# Editing a minibinder against an MBL fold metallo-hydrolase

The surface covered by this binder was built largely from loops, with short stretches of helix and strand, on an MBL fold metallo-hydrolase from Gammaproteobacteria. It mixed exposed aromatic and aliphatic side chains with histidines, threonines and several lysines.

Target sequence: MQLIKCNNYQSWAYKSDEACILVDPWLSELQEIPGARWLLYREKTSDHYFLRYNLIDKVTHLVVTAHFSDHLDPESLKYFDKGIKIFTTKHASYALSKLGFTNIIVVKAGDKFDINNMTLEIEEAGKPYNTTSFAYYLHSNGKTVFHEPHTINKNFVSKHPIEVLISTTDLVKVFGMVMVSMSYNKLRKIIDNNHVEYIAPTGSKPSHSKGLLSRVLYIKEENQNVIFDDNRVCSNSYDSFVI

Starting sequence of the 94-residue minibinder: VDFDLLNKLSLEKALQFIFELEGFVEYGDPSEEELKELFKRYFGDDLSDDAEYAFKVFEDNKDNPASAFLLYAKFLLAFIKKVRNKDFDDDFDD

The two are predicted to dock like this:
């Protein structure tokens, strides 16, 4: 199995011989709250892996982890056949149905799906995202990737050994008080209490989001020299692991 | 519209409600039943007068995107008031 960091933000992919799972695709020039760019938006800084290499037609499955604009981009979803299978939340399913998608699977914690030689196992998201998002394990060949798009609870105990933990590393607080992302320091505590081989940062450079809502965020981006001195931390560039 | 009804919720529950409501405002065209089910999950099956009023105002305006975002913004302001008036852990964990 190949794990792919598809862009400099939230998009990831898992590729086997017969299946390709694309998570939270962002292929458009501008990611925004629809009809409300003034409120929150983000400009693309690099081409998505699947655009760069002309591989969109190889995608067999989508995963949309939340309805928020940084995980669900309607313009990017126009690239995919409306019959493609999508694993998602109840809230995101409303948007996807409105966009014309017909093969939507609303998931819950504990669900397992076999996709070729890969198994997608749904896990409860960390608070406060536990009602609007999900985390997941992706199993292949006796190895596991765990992806938490938002927050991991401080007392989290993984059901499985983790080869790659995909998580945010930059601290984001809403209104300067309420933590809504993982920081590198919080992640270190999680990996001290769990079996984790590698960390793959996601949601890089949250300060690049713009608009009125970005003004209510307290953001502390980690010093890259500190993070990337840890040999367990993957780079923020396009990376591919054979797992 | 009295959005102080969020004072009946924990900070965790208030933020969860706001996140779920955002999903309906951004991308949804929720039925009356779907929207009422959301309110009942957070405020109880027997909605208070304040909760019923807030539900009716939101439901009456859901087809006007500018009005829907304004109502959502009022819930955000009520959440800010709630955060500023309470001591809390900046982590929602136990």
């Amino acid at each position: 199995m190949q794990l792919i960091k598809c862009n400099n933000y939230q998009s990831w992919a898992y590729k086997s011989d017969e299946a390709c799972i694309l998570v939270d695709p962002w292929l458009s020039e501008l990611q925004e709250i629809p009809g409300a760019r003034w409120l929150l938006y983000r400009e693309k800084t690099s081409d998505h892996y699947f655009l760069r290499y002309n591989l969109i037609d190889k995608v067999t499955h989508l995963v949309v982890t939340a309805h928020f604009s940084d995980h669900l981009d309607p313009e990017s979803l126009k690239y995919f056949d409306k019959g493609i299978k999508i694993f998602t939340t109840k809230h995101a399913s409303y948007a996807l149905s409105k966009l014309g998608f017909t093969n939507i699977i609303v998931v819950k914690a504990g669900d397992k799906f076999d996709i070729n030689n890969m198994t997608l196992e749904i896990e409860e998201a960390g608070k406060p995202y536990n009602t609007t998002s999900f985390a997941y394990y992706l199993h292949s060949n006796g190895k596991t990737v765990f992806h938490e798009p938002h927050t991991i609870n401080k007392n989290f105990v993984s059901k499985h050994p983790i080869e790659v933990l995909i998580s945010t590393t930059d601290l984001v607080k809403v209104f300067g008080m309420v933590m809504v992302s993982m920081s590198y320091n919080k992640l270190r505590k999680i990996i001290d209490n769990n079996h984790v081989e590698y960390i793959a940062p996601t949601g890089s450079k949250p300060s690049h989001s713009k608009g009125l809502l970005s003004r209510v965020l307290y953001i502390k981006e980690e010093n890259q020299n500190v993070i990337f001195d840890d040999n367990r931390v993957c780079s923020n560039s396009y990376d591919s692991f054979v797992i | 519209v009295d959005f102080d009804l969020l004072n009946k919720l924990s900070l965790e529950k208030a933020l969860q409600f706001i996140f779920e409501l955002e999903g309906f405002v951004e991308y949804g065209d929720p039925s009356e039943e779907e929207l009422k089910e959301l309110f009942k999950r957070y405020f109880g099956d027997d909605l208070s007068d304040d909760a019923e009023y807030a539900f009716k105002v939101f439901e009456d305006n859901k087809d006007n995107p500018a009005s829907a975002f304004l109502l959502y913004a009022k819930f955000l302001l009520a959440f800010i008031k709630k955060v500023r008036n309470k001591d809390f852990d900046d982590d929602f964990d136990d």

All structures and effects on binding described here were computational calls, drawn from how a model judged the interface, and none was measured.

The binder's second helix lay along target H67, F68, H91, Y94 and the K127 to T132 loop. Its fifth helix reached target F175 and M177, and its acidic tail ran past target M179 and nearby lysines. A script chose the edits, and each candidate was compared with the parent sequence, meaning the best design up to that point. Edited positions always belong to the binder.

## Candidate 1: L15M

L15, in the second helix, packed against target P128. Replacing it with methionine was predicted to be neutral.

M15 kept the proline contact and also reached target V178, while binder Y27 lost touch with target P74. The flexible methionine probably did much the same hydrophobic job as leucine. The parent sequence stayed as it was.

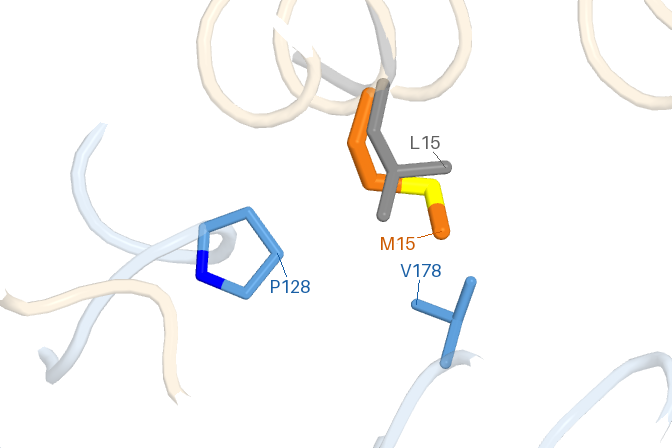
L15M beside target P128 and V178, with the old side chain in gray, the new one in orange and target residues in blue. Each close-up shows one of several predicted models, with close polar atoms joined by dashes; the text counts only contacts that most of the models share.

## Candidate 2: F19H, Y27L, D90F and D93S

In the second helix, F19 sat among target F68, P128, Y129 and T132, with a backbone hydrogen bond to H67. Y27 lay against target P34, H67, L72, P74 and A95 and hydrogen-bonded to the L72 backbone. In the tail, D90 formed a salt bridge with target K173 and paired backbones with M179, while D93 rested on target N153 and K154, hydrogen-bonding to the latter's backbone.

The combination was predicted to be severely damaging and was dropped. The model could not place the binder reliably, so there were no new contacts to read. Altering both large aromatics was a plausible cause, but the tail edits could not be excluded.

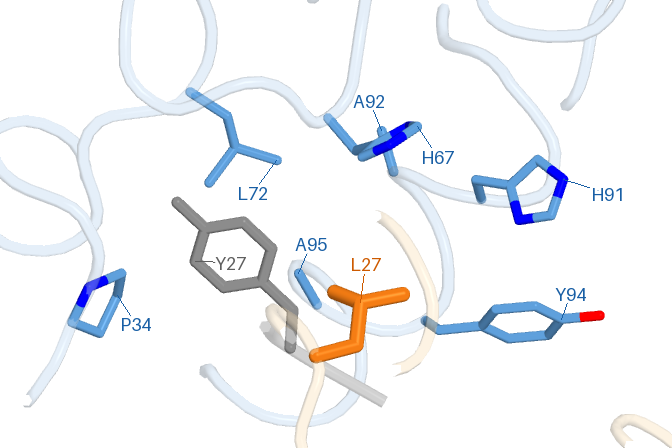
Y27L, with the variant laid onto the earlier pose, near target P34, H67, L72, H91, A92, Y94 and A95.

## Candidate 3: E12F, F19Y, E26D and E34N

E12, early in the second helix, made a salt bridge with target K127, and F19 occupied its niche by target F68 and Y129. Farther along, E26 touched target I33, while E34 in the third helix leaned on target Y94.

Together these edits were predicted to destabilize the complex greatly, and none was kept. No dependable binding arrangement emerged. The set removed a charge pair, added a hydroxyl to a packed ring and shortened two side chains, and any of these might have contributed.

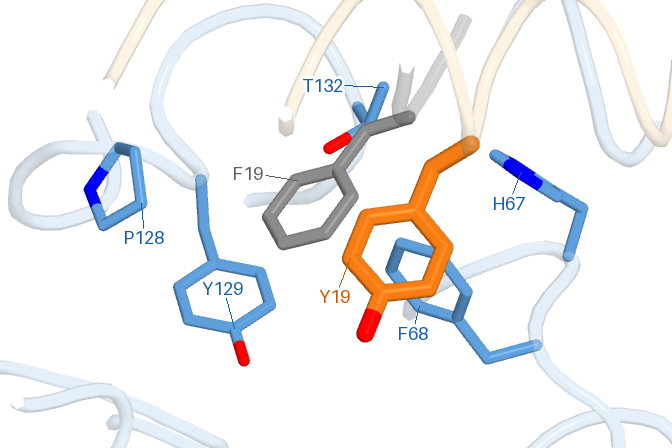
F19Y, with the variant superimposed on the earlier pose, among target H67, F68, P128, Y129 and T132.

## Candidate 4: E20Y, G28S, Y42M and D93F

E20, in the second helix, hydrogen-bonded to target H91 and packed against T131 and T132. G28, in the following loop, only grazed target Y94 and K98, and Y42 in the third helix brushed target T131. D93 held the tail against target N153 and K154.

The prediction was strongly deleterious, leaving the parent sequence in place. The binder's position became uncertain. Putting bulky rings where two acids had made polar contacts may have been costly, though no single edit could be blamed.

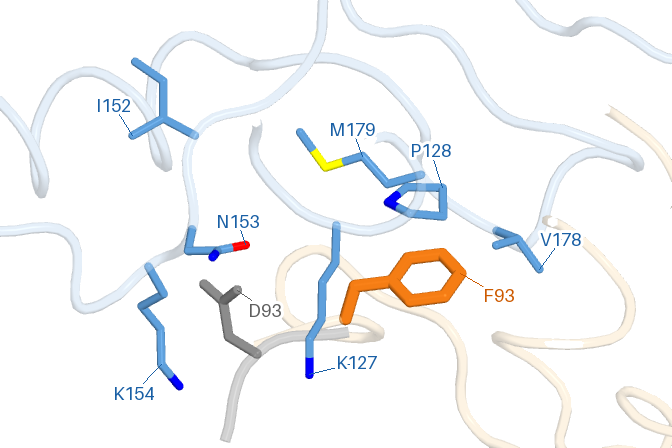
D93F near target K127, P128, I152, N153, K154, V178 and M179.

## Candidate 5: D90K

This edit reversed the charge of D90, the tail residue that paired with target K173 and with the backbone of M179. It was predicted to be tolerated, without displacing the parent sequence.

K90 made only glancing contact with target M179. However, binder D89 took over the salt bridge to target K173, and binder D93 gained one to target K186. The tail's run of aspartates apparently let neighbours compensate.

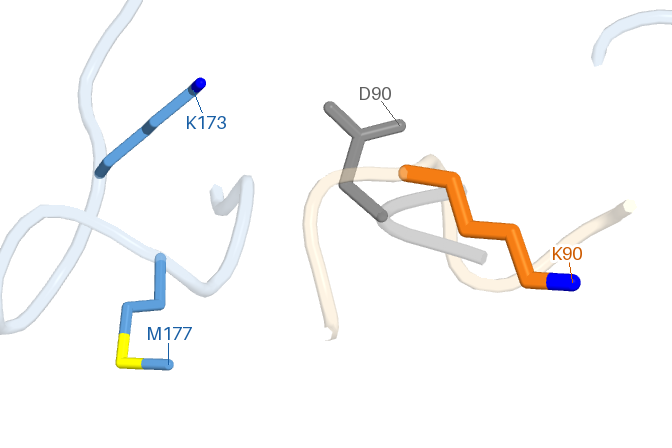
D90K with target K173 and M177.

## Candidate 6: F19V, G23N, D91R and D94T

F19 packed between target F68 and the loop carrying Y129, and G23, a helical turn later, made a backbone hydrogen bond to target H67. In the tail, D91 formed a salt bridge with target K186, and D94 lay at the fringe of target K154.

This candidate was predicted to be highly damaging and was discarded. Its placement was too doubtful to interpret. Valine might have underfilled the phenylalanine's space, and arginine might have repelled target K186, but these effects were not separated from the other edits.

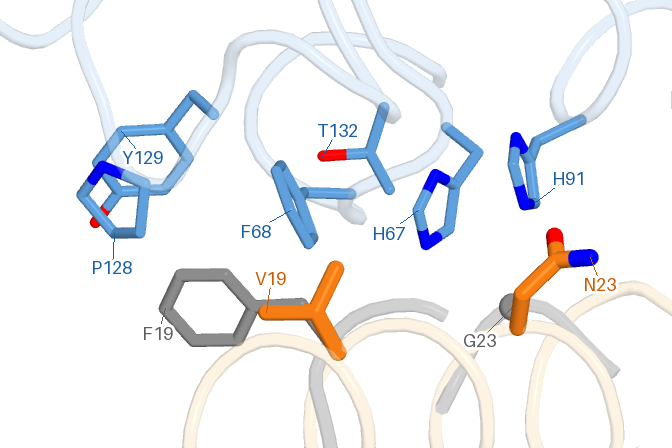
F19V and G23N amid target H67, F68, H91, P128, Y129 and T132.

## Candidate 7: L15V

Here L15, resting on target P128, became a smaller, branched residue. The predicted effect was neutral, so leucine stayed.

V15 still reached the proline. Binder E20 gained a hydrogen bond to target T131, and binder Y27 lost target P74. Since leucine, methionine and valine performed alike, the exact shape of this hydrophobic side chain seemed unimportant.

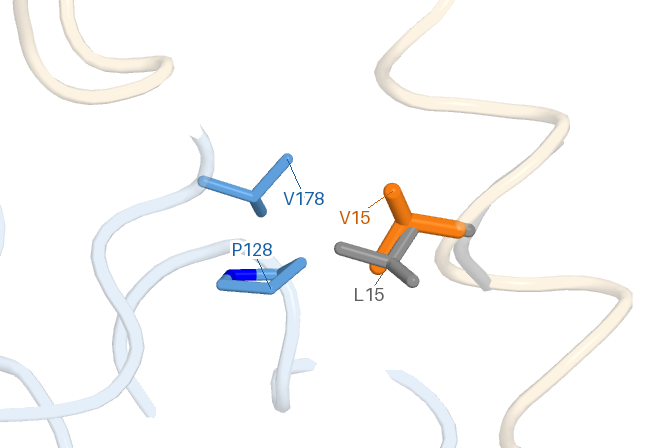
L15V next to target P128 and V178.

## Candidate 8: E20N

E20 hydrogen-bonded to target H91 and lay against T131 and T132. The shorter, uncharged asparagine was predicted to be tolerated but offered no advantage, and it was not adopted.

N20 hydrogen-bonded to both target H91 and T131. Binder Y42 also bonded to that threonine, while binder Y27 slipped off target P74. A polar group able to reach the histidine appeared sufficient, even without a negative charge.

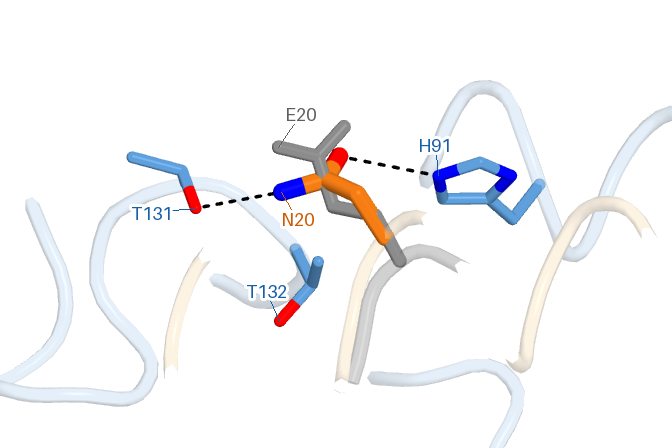
E20N with target H91, T131 and T132.

## Candidate 9: E12A

E12 lay alongside target K127 and formed a salt bridge with it. Trimming it to alanine was predicted to be deleterious, and the glutamate was retained.

The model no longer settled on a trustworthy pose. Because this edit stood alone, it pointed directly at E12, whose charge and long side chain probably helped locate this end of the helix. The failure of the earlier set containing E12F was consistent with that reading.

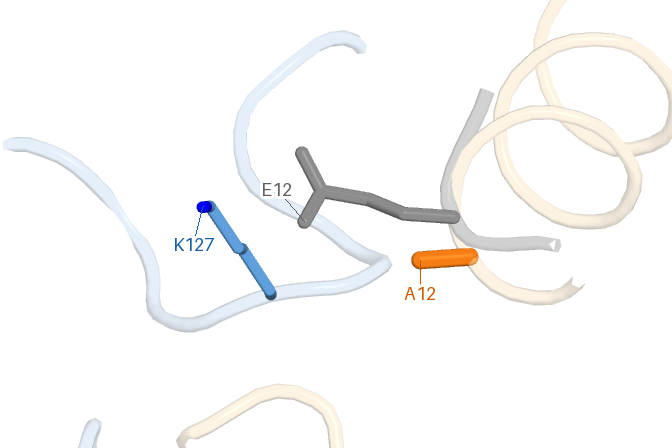
E12A opposite target K127.

## Candidate 10: D94Y

D94, the binder's terminal residue, scarcely met target K154. Tyrosine at this position was predicted to leave binding essentially unchanged and was not carried forward.

The new residue packed on target K127 and N153 and made a backbone-to-backbone hydrogen bond with K154. These additions did not account for the flat result, although contacts at a mobile chain end may be worth little.

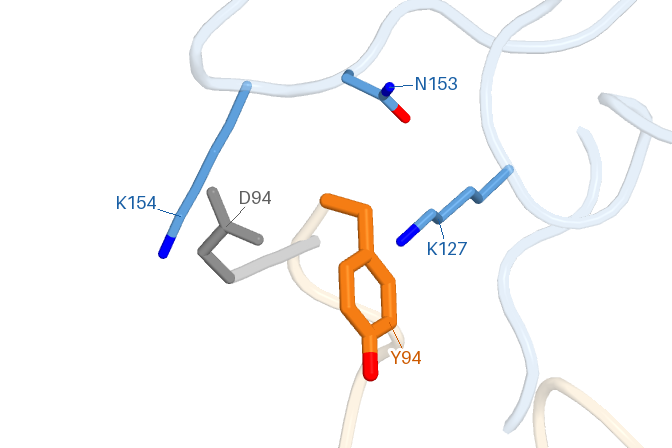
D94Y near target K127, N153 and K154, with the old binder laid onto the new pose.

## Candidate 11: G23V

G23, within the second helix, offered target H67 a backbone hydrogen bond but had no side chain to pack. Valine was predicted to stabilize the complex substantially, and this candidate became the parent sequence.

V23 nestled against target H67, H91 and Y94. Binder Y27 now packed on target Y94, and both it and binder D29 made backbone hydrogen bonds to that tyrosine. In exchange, binder Y27 left target P34, and binder F69 left target I33 and A36. The likely explanation was that a compact nonpolar group filled a gap among the rings. Replacing glycine may also have steadied the helix.

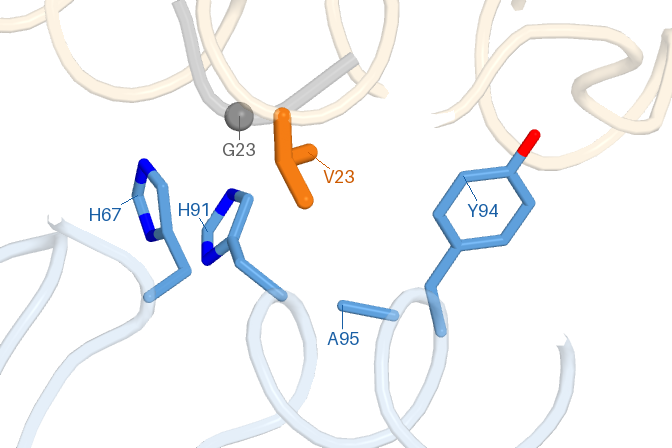
G23V among target H67, H91, Y94 and A95.

## Candidate 12: D90P

In the new parent sequence, D90 still paired with target K173 and the M179 backbone. Proline was predicted to be neutral and was passed over.

P90 packed on target M177 and V178 and preserved the backbone bond to M179. Binder D89 again picked up target K173, further suggesting that the charge did not have to come from position 90.

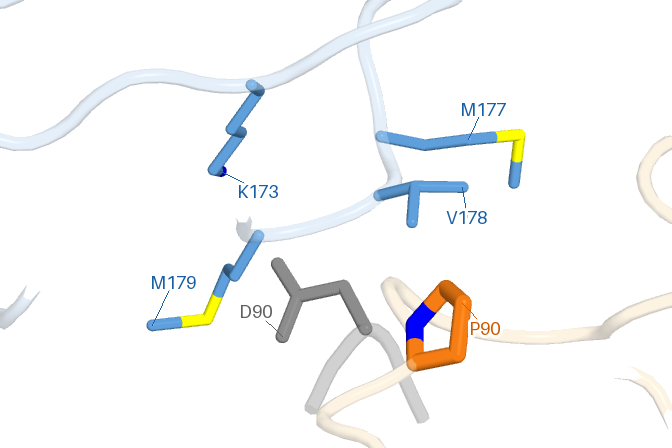
D90P alongside target K173, M177, V178 and M179.

## Candidate 13: Y27N

Y27, at the end of the second helix, now contacted target P74, Y94, A95 and L99, with a backbone hydrogen bond to Y94. For asparagine, the model predicted a severely deleterious effect, so tyrosine remained.

No credible pose survived. A small amide presumably could not cover the broad, mostly nonpolar patch that the ring had occupied. The earlier set containing Y27L fitted this view, though it could not show whether leucine alone would fail.

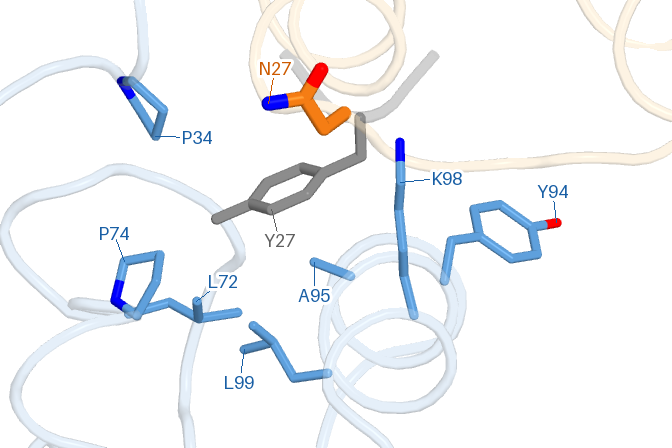
Y27N near target P34, L72, P74, Y94, A95, K98 and L99.

## Candidate 14: E26V

E26, in the second helix, rested on target I33 and P34. A switch to valine was predicted to be advantageous, and it joined G23V in the parent sequence.

V26 touched the same residues. Binder Y27 regained target P34 while losing its backbone bond to target Y94, and binder F69 returned to target A36. Isoleucine and proline side chains offer a carboxylate no partner, so valine was probably the better chemical match.

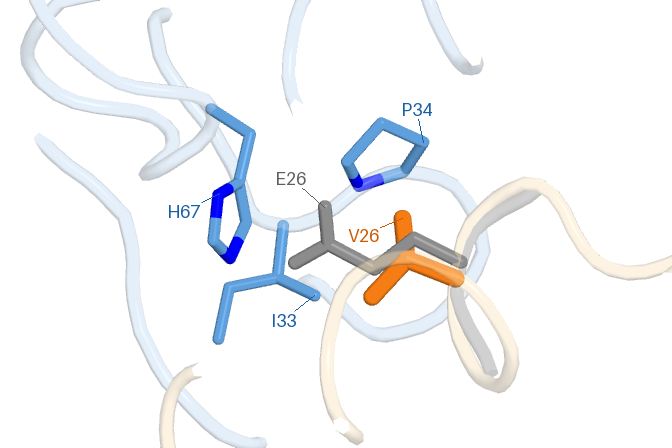
E26V with target I33, P34 and H67.

## Candidate 15: D90Y

By this stage the modelled tail had shifted, and D90 only skimmed target M177. Tyrosine was predicted to be tolerated, with no clear gain, and the parent sequence was unchanged.

Y90 paired its backbone with target M177 and M179 and packed on V178. Binder D89 bridged to target K173 and binder D91 touched target M179, but binder F88 lost target V178. The tail seemed to trade one arrangement for a comparable one.

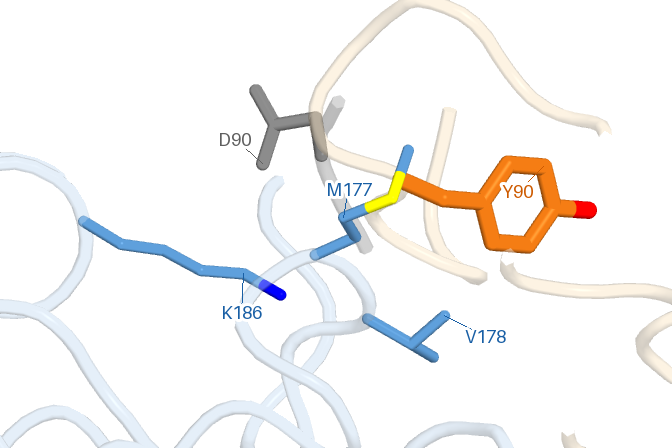
D90Y near target M177, V178 and K186.

## Candidate 16: L76I

L76, in the fifth helix, packed against target L213. Its isomer isoleucine was predicted to be neutral and was not taken up here.

I76 contacted target F175 instead, and binder D91 gained target M179. Meanwhile, binder Q16, F19 and E22 lost packing on target P128, T132 and F68, respectively. Exchanging one hydrophobic partner for another apparently came out even.

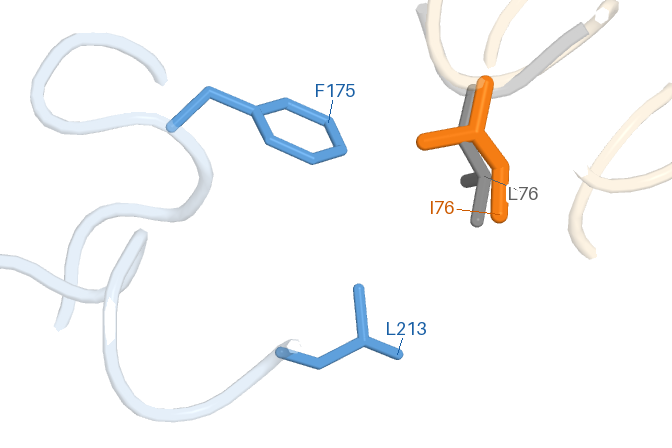
L76I with target F175 and L213.

## Candidate 17: E34Q, L47G, L76I and D90Y

E34 in the third helix leaned on target Y94, while L47 in the fourth had no consistent target contact. L76 touched target L213, and D90 sat at the edge of target M177. This combination was predicted to be beneficial, and all four edits were kept.

Q34 only brushed target Y94, and G47 still lacked a steady partner. I76 met target F175, and Y90 paired backbones with target M177 and M179. Binder Q16 gained a hydrogen bond to the target P128 backbone, and binder D89 a salt bridge to target K173. Binder L15, F19 and E20 lost packing on target P128, T132 and T131, respectively.

L76I and D90Y had each been neutral alone, and the other edits were never isolated. The contacts did not clearly explain the gain, so the credit belonged to the set.

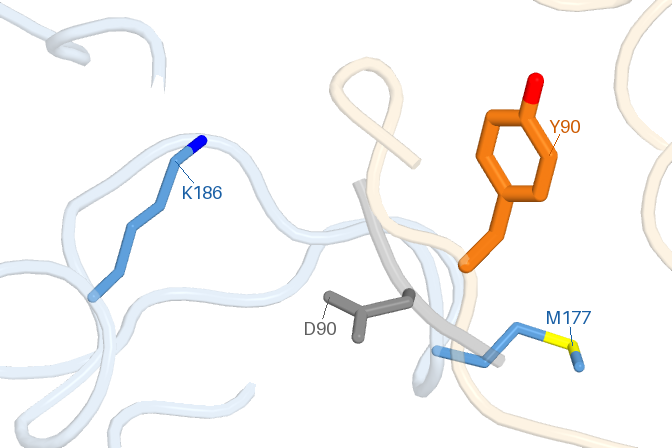
D90Y with target M177 and K186.

## The resulting design

Candidate 17 was the best overall, carrying G23V, E26V, E34Q, L47G, L76I and D90Y. It was predicted to bind far better than the starting design, with a confidently modelled interface.

Final sequence: VDFDLLNKLSLEKALQFIFELEVFVVYGDPSEEQLKELFKRYFGDDGSDDAEYAFKVFEDNKDNPASAFLLYAKFILAFIKKVRNKDFDYDFDD

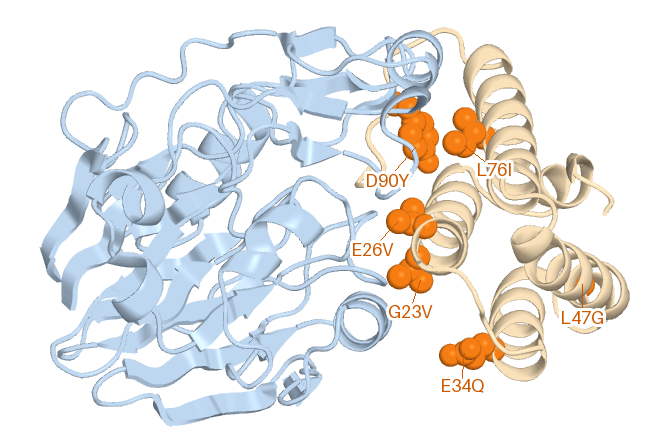
The whole final complex, with the target in pale blue, the binder in pale orange and side chains that differ from the start as orange spheres.

## What this target wanted from a binder

The predictions favored a second helix with compact hydrophobic residues at binder position 23, against target H67, H91 and Y94, and at position 26, against target I33 and P34. Valine served at both. They also favored a large aromatic at 27 and a glutamate at 12 facing target K127. F19 looked worth preserving, although it was only ever changed alongside other residues. Position 15 accepted several aliphatic side chains, and position 20 accepted either glutamate or asparagine beside target H91.

Beyond that helix, the final model placed binder I76, F79, I80 and V83 on target F175, with tail aspartates meeting target K154, K173 and K186. Position 90 accepted very different side chains, and extra contacts at position 94 brought no predicted benefit.

The predictions argued against cutting binder E12 back to alanine, putting a small polar residue at 27, leaving glycine at 23, or keeping an acid against the nonpolar patch opposite 26.